Designing a minibinder against FliW

A tryptophan on a strand of the flagellar assembly factor FliW, from Myxococcota, lends its broad aromatic ring to the site studied here. Around it lie further strands and loops bearing a histidine, an arginine and several nonpolar side chains. The binder is a helical protein of 78 residues. Every structure and outcome below is a prediction, with no affinity measurement behind it.

The target sequence, which may be one domain of the protein, is: MTMPLGIPGFVQAQEFFLLDHRPGSMFRWLQCVNLPELAFVVVDPLTAIPDYPVDLVRRSVNFLDLDPDEDMIVLAICTVPPAPEPPTLNLLAPIGIGLTSRRGAQVVLHETGFGPREEFLPPRP

The starting binder is: SAKKRRENRKALTELDLYILALMQKAFNGEIDKEVAEEYIKQAEDLLEKAENAEDEEEKEDLIAEVKEAIEAIKKLQQ

Modelled complex:
């Protein structure tokens, strides 16, 4: 798949593979083609937030000129920081990818209240 | 119970995520690849056993091991 604008901080990283981790896993890799060391763990944000505004992501990537009938997937980058900090999802800046065209972009969802380091799998009381 | 099943699923998901994080660090040279592969192999075997366990007592024992594996991987990454 192609990301014509790259990812913020990696503007030259424009071609990626979406790779499964293991059967049944919710996690996948977004692997840069030209920079083997650059890969992100990604998850469907609807897994964590059933009301995640995927329609807003679709509108935010309209500049990609996706086909009107084309399905889109939405991904959030998942990060595991050094202990003791918990794993997080970037729900502020999801990635939208057209499944037929294979074009995608990471976009910022202004004014949604989601942050770039939303805790994933929080501890229970 | 439903609460227990959710907690077990959360633990399995968390171990799966830490396996991915460890793979990434090993690929980037932040952790020794041979050490990481040893932990990853053991954790993947444990995930498979815990996911496939049908006996509830066996599953609880395996979930306890899953939680221990999570902590071991966290310590390795410090």
């Amino acid at each position: 798949m192609t990301m014509p604008l790259g990812i913020p901080g990696f503007v030259q990283a424009q071609e990626f593979f979406l790779l499964d981790h293991r059967p049944g896993s919710m996690f996948r890799w977004l692997q840069c083609v030209n920079l083997p060391e650059l890969a992100f763990v990604v998850v469907d944000p609807l897994t964590a937030i059933p009301d995640y505004p995927v329609d807003l992501v679709r509108r935010s990537v309209n500049f990609l000129d996706l086909d009107p009938d084309e399905d889109m997937i939405v991904l959030a980058i998942c990060t595991v920081p050094p202990a003791p900090e918990p794993p997080t999802l970037n729900l502020l800046a999801p990635i939208g990818i057209g499944l037929t065209s294979r074009r995608g972009a990471q976009v910022v969802l202004h004014e949604t209240g989601f942050g770039p380091r939303e805790e994933f799998l929080p501890p229970r009381p | 119970s439903a609460k227990k099943r959710r907690e077990n699923r959360k633990a399995l998901t968390e171990l799966d995520l830490y396996i991915l994080a460890l793979m990434q660090k090993a690929f980037n040279g932040e952790i020794d690849k041979e050490v990481a592969e040893e932990y990853i192999k053991q954790a993947e075997d444990l995930l498979e056993k815990a996911e496939n366990a049908e006996d509830e007592e066996e599953k609880e024992d395996l979930i306890a091991e899953v939680k221990e594996a999570i902590e071991a991987i966290k310590k390795l990454q410090q």

In the starting model, the binder's first helix lies across the site, and its second helix reaches target Arg22. Each mutant is compared with the baseline, the best design up to that point.

What happens when Arg6Leu and Leu20Ile are made together in the first helix? The pair is expected to hurt. Binder Arg6 only grazes target Arg124, and leucine there finds no lasting partner. Ile20 meets the same target residues as Leu20: His21, Phe27, Trp29 and Val41. Nearby, however, binder Leu17 loses target Phe120, Met23 loses Trp29, and Gln24 loses its hydrogen bond to the Ala39 backbone. Isoleucine branches closer to the backbone and may shift the helix, though neither substitution is tested alone.

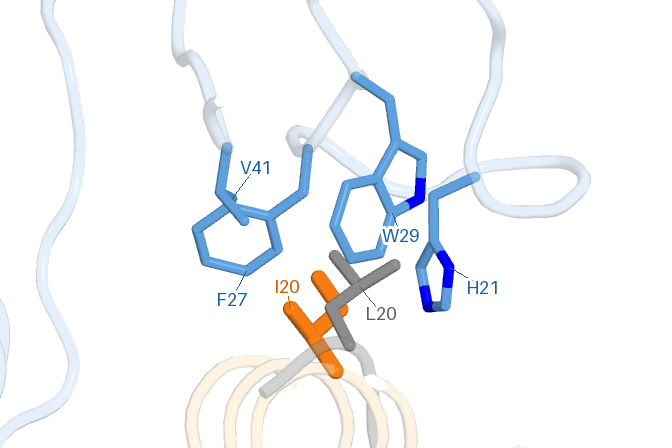
Leu20Ile beside target His21, Phe27, Trp29 and Val41, with the old side chain gray, the new one orange and the target's residues blue. In every panel, a dashed line is a polar contact in that particular model; the text follows the consensus of the predictions, so the two can differ.

How does Leu17Met fare, midway along the same helix? It brings a large predicted loss. Binder Leu17 sits in a nonpolar patch formed by target Phe27, Cys78, Val80, Pro87 and Phe120, whereas the methionine mutant cannot be placed reliably on the target. Both side chains are hydrophobic, so the patch may be sensitive to shape and suit a long, flexible chain poorly.

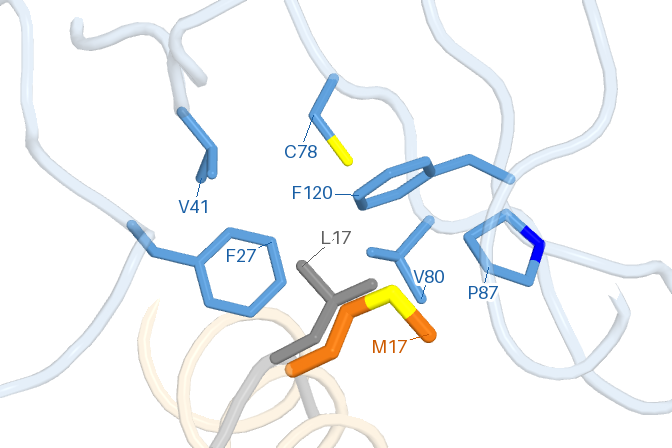
Leu17Met with target Phe27, Val41, Cys78, Val80, Pro87 and Phe120.

What follows from combining Leu20Ala and Met23Lys? The result is a predicted gain, and this mutant becomes the baseline. Binder Ala20 gives up leucine's contact with target Phe27, keeps His21 and Val41, and hydrogen-bonds to Trp29 through its backbone. Lys23 rests against Trp29 as methionine did, but also forms hydrogen bonds with the side chain and backbone of target His21.

Elsewhere, binder Glu14, Leu17 and Gln24 pick up contacts, while binder Lys10 and Phe27 shed some. A small residue at position 20 may let the helix settle closer, and lysine offers both a nonpolar stem and a polar tip. The credit belongs to the pair.

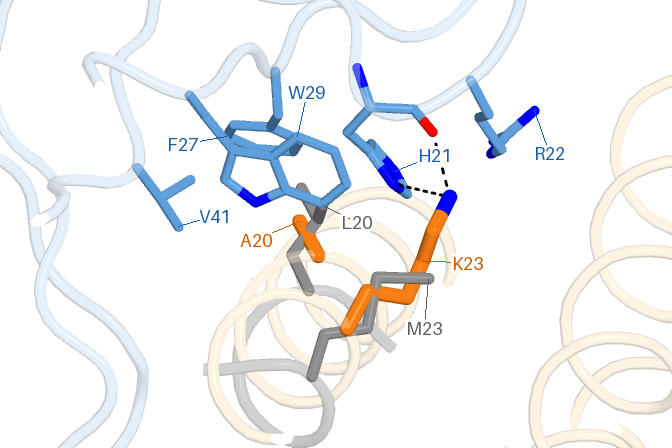
Leu20Ala and Met23Lys with target His21, Arg22, Phe27, Trp29 and Val41.

And Ile19Lys, next to the new alanine? This is expected to hurt badly. Binder Ile19 lies against target His21, and with lysine the model finds no dependable binding arrangement. The substitution replaces a compact nonpolar group with a positive charge near target Arg22, so repulsion or lost packing could be responsible.

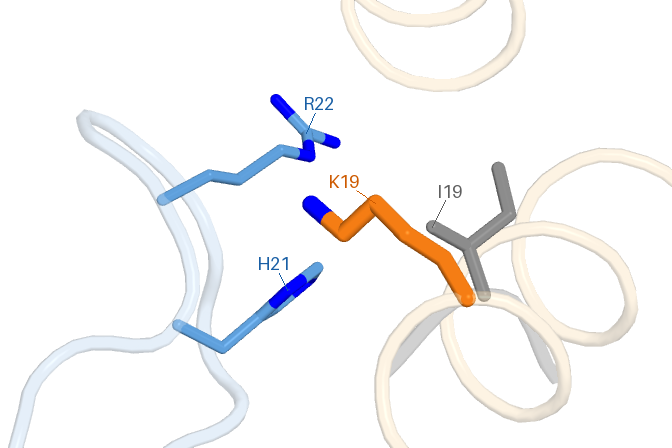
Ile19Lys laid onto the baseline's pose, with target His21 and Arg22.

What does Asp16Tyr do, one turn earlier in the helix? A large loss is predicted. Binder Asp16 hydrogen-bonds to target His21 and Ser25, forms a salt bridge with Arg22 and touches Phe27. The tyrosine mutant has no trustworthy placement. A small carboxylate can serve several polar neighbors at once, which a bulky, uncharged ring probably cannot.

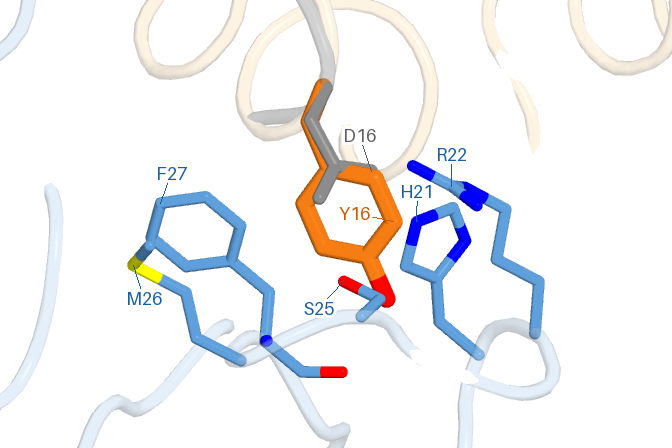
Asp16Tyr laid onto the baseline's pose, with target His21, Arg22, Ser25, Met26 and Phe27.

How does the isomer swap Leu17Ile compare? It is expected to hurt. Binder Ile17 keeps target Phe27, Val80 and Pro87 but lets go of Val41, Cys78 and Phe120, while binder Lys10 regains target Leu121. The two side chains have the same atoms, which suggests that their arrangement matters in this patch.

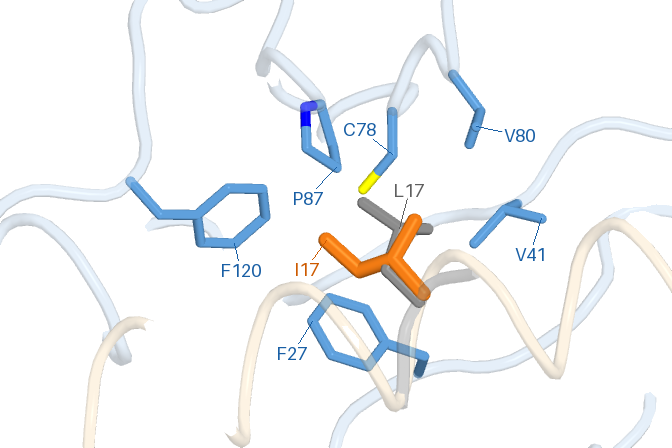
Leu17Ile with target Phe27, Val41, Cys78, Val80, Pro87 and Phe120.

What is the effect of Asp16Leu? It too comes out as a large predicted loss, and the binder's position on the target becomes uncertain. Leucine is much closer to aspartate in size than tyrosine is, but its side chain can neither hydrogen-bond to target His21 and Ser25 nor pair with Arg22. Taken together, the two replacements point to the loss of these polar interactions more than to bulk alone.

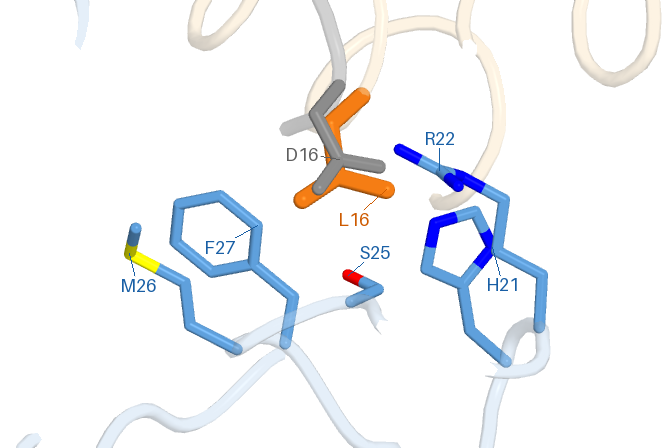
Asp16Leu laid onto the baseline's pose, with target His21, Arg22, Ser25, Met26 and Phe27.

What about Glu44Met, in the second helix? This substitution is expected to help, and it joins the baseline. Binder Glu44 lies against target Arg22 without a salt bridge, and Met44 touches the same residue. Target Pro87 also trades its contact with binder Glu14 for one with Tyr18. Methionine may be a better partner for the arginine's hydrocarbon stem, although the contacts alone do not explain the gain.

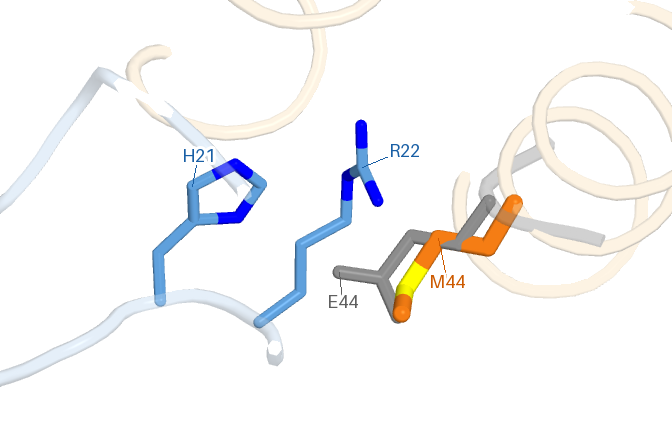
Glu44Met with target His21 and Arg22.

How do Thr13Trp, in the first helix, and Lys74Ser, in the third, work out together? They give a predicted loss. Binder Thr13 touches target Phe27 and Phe120, and tryptophan extends that reach to Met26, Leu121, Pro122 and Pro123. Position 74 merely brushes target Ala83 with either side chain. Binder Leu17 also gains target Phe120, and Gln78 hydrogen-bonds to the Ala83 backbone. These added contacts leave the loss unexplained, and it cannot be assigned to either substitution.

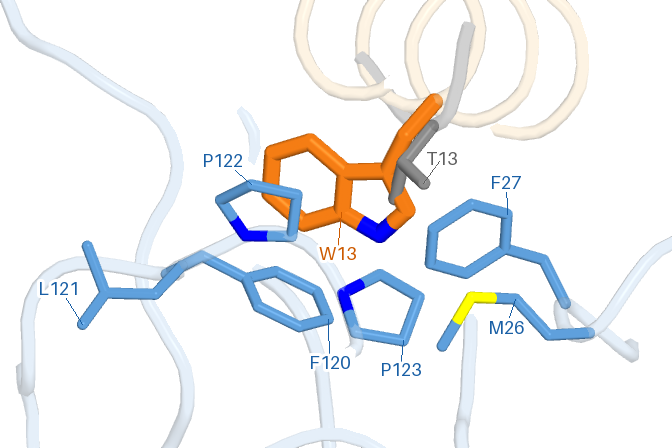
Thr13Trp with target Met26, Phe27, Phe120, Leu121, Pro122 and Pro123.

What comes of Leu17Asn? It is expected to hurt severely. In this baseline, binder Leu17 contacts target Phe27, Cys78, Val80 and Pro87, but the asparagine mutant settles into no convincing complex. Asparagine resembles leucine in outline, yet its amide needs hydrogen-bond partners, and this nonpolar patch probably offers too few to repay the loss of water.

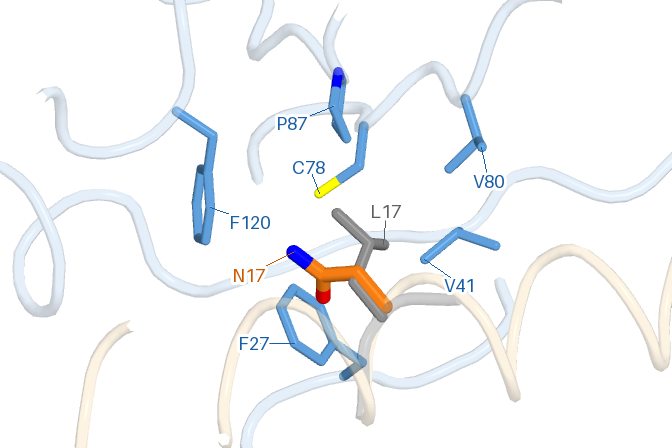
Leu17Asn laid onto the baseline's pose, with target Phe27, Val41, Cys78, Val80, Pro87 and Phe120.

Where do Tyr18Ser and Ala20Arg lead? Together they produce a large predicted loss, with no reliable docking of the binder. Serine removes the ring that binder Tyr18 lays against target Val80 and Pro87. Arginine puts a long, charged chain where Ala20 sits close to target His21, Trp29 and Val41. Crowding at position 20 is a plausible cause, but the two effects are not separated.

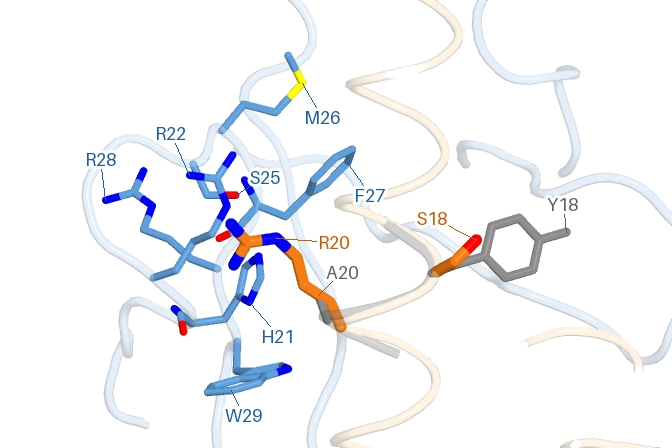
The Tyr18Ser and Ala20Arg mutant laid onto the baseline's pose, with target His21, Arg22, Ser25, Met26, Phe27, Arg28 and Trp29.

What happens with Lys10Trp and Tyr18Leu? Predicted binding stays about level, so the baseline stands. Binder Lys10 only skims target Leu121 and Pro122, whereas tryptophan rests on Pro122 and Pro123. Leu18 loses tyrosine's contact with target Pro87 and scarcely reaches Val80. Binder Thr13 moves from target Phe120 to Leu121, which Glu14 now touches too. The changes may offset each other, or both positions may simply be tolerant.

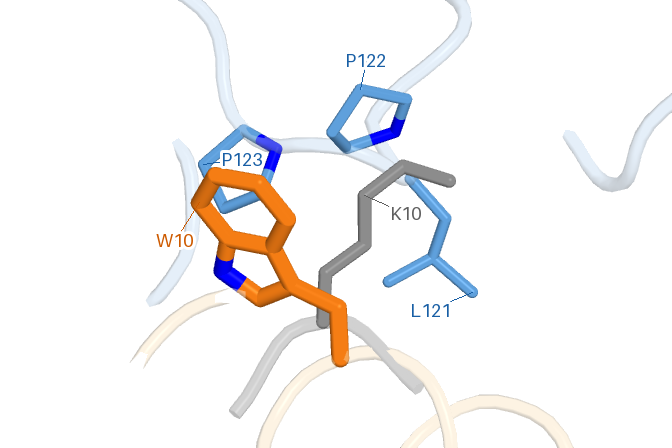
Lys10Trp with target Leu121, Pro122 and Pro123.

How does Gln24Leu turn out, farther along the first helix? It yields a predicted gain and is carried into the baseline. Binder Gln24 touches target Ala39, but its starting hydrogen bond to that backbone is no longer seen. Leucine keeps Ala39 and adds Trp29 and Phe40, while binder Thr13 gains target Leu121. A hydrophobic side chain plausibly suits these strands better than an amide without a steady partner.

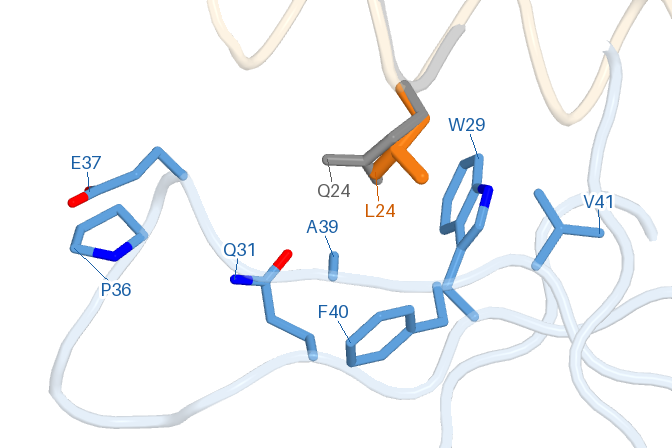
Gln24Leu with target Trp29, Gln31, Pro36, Glu37, Ala39, Phe40 and Val41.

What does the charge reversal Lys10Glu do? It is expected neither to help nor to hurt, and is not kept. Binder Glu10 preserves lysine's contact with target Leu121 and adds a salt bridge to Arg124. That pairing lies at the edge of the interface, where competition from water may leave it worth little.

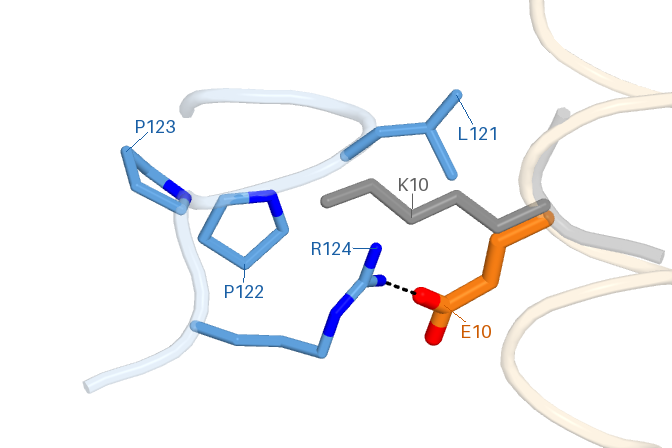
Lys10Glu with target Leu121, Pro122, Pro123 and Arg124.

And Leu17Val? There is no appreciable predicted change, and leucine stays. Binder Val17 holds target Phe27, Cys78 and Pro87 while losing Val80 and Phe120. This cautions against blaming the isoleucine result on lost contacts or branching alone, since valine shares both features. Its smaller size may be easier to accommodate, but the baseline has also changed, and the contacts do not settle the difference.

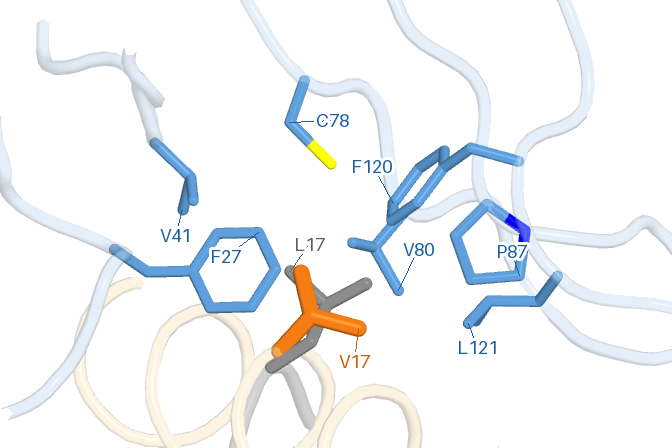
Leu17Val with target Phe27, Val41, Cys78, Val80, Pro87, Phe120 and Leu121.

How does Leu17Ile fare alongside Glu51Asn in the second helix? The combination is expected to hurt. Binder Ile17 trades target Phe120 for Val41 and keeps the rest of the patch. Asn51 gives up glutamate's salt bridge with target Arg22 and finds nothing stable in its place. Binder Arg9 gains contacts with the target's tail, while Thr13 loses target Leu121. Isoleucine alone gave a predicted loss earlier, so the cost of the missing salt bridge remains unknown.

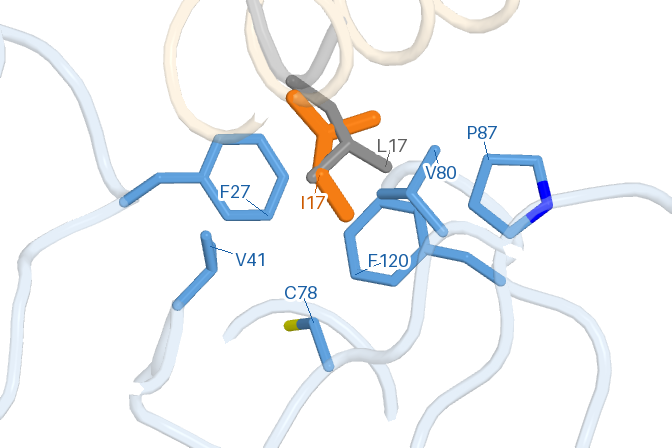
Leu17Ile with target Phe27, Val41, Cys78, Val80, Pro87 and Phe120.

What is the effect of Tyr18Met? The prediction is essentially unchanged, and the baseline remains. Binder Tyr18 leans on target Val80 and Pro87, whereas methionine makes no persistent contact with the target. As the mutant containing Leu18 also suggests, the ring's contacts appear to contribute little.

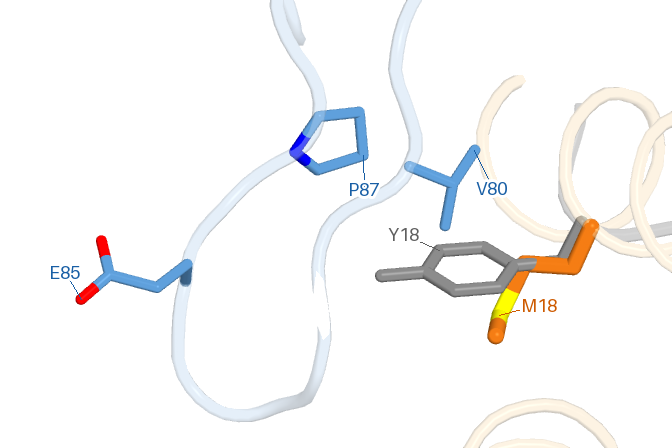
Tyr18Met with target Val80, Glu85 and Pro87.

The best design overall carries Leu20Ala, Met23Lys, Gln24Leu and Glu44Met. It shows a large predicted gain over the start, and its interface is modelled with confidence.

Its sequence is: SAKKRRENRKALTELDLYIAALKLKAFNGEIDKEVAEEYIKQAMDLLEKAENAEDEEEKEDLIAEVKEAIEAIKKLQQ

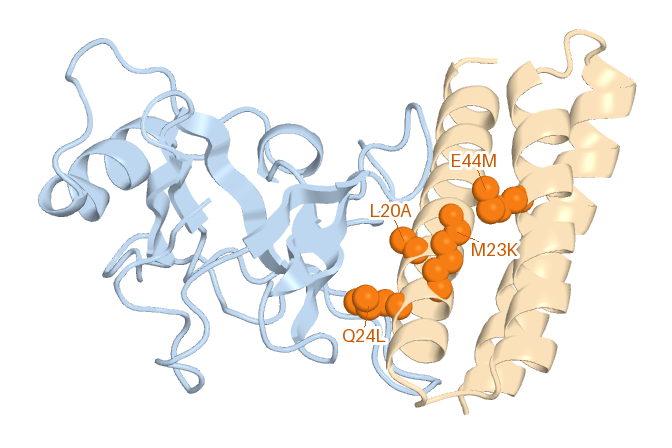
The whole final complex, with the target pale blue, the binder pale orange and the side chains that differ from the start as orange spheres.

The predictions favor a helix that matches two kinds of surface on FliW. At the polar loop bearing target His21, Arg22 and Ser25, they favor aspartate at binder position 16, with isoleucine at 19 and methionine at 44 alongside. Binder Glu51 also pairs with Arg22, though its own contribution is untested. In the nonpolar patch around target Phe27, Cys78 and Pro87, they favor leucine at 17, with valine tolerated. Near target Trp29, they favor alanine at 20 paired with lysine at 23, and leucine at 24.

Binder positions 10 and 18 look more permissive, and added contacts with the target's tail bring no predicted gain in these mutants. The predictions argue against tyrosine or leucine at 16, against methionine, isoleucine or asparagine at 17, and against lysine at 19. Less certainly, since it is only tried alongside another substitution, they also disfavor a long, charged side chain at 20.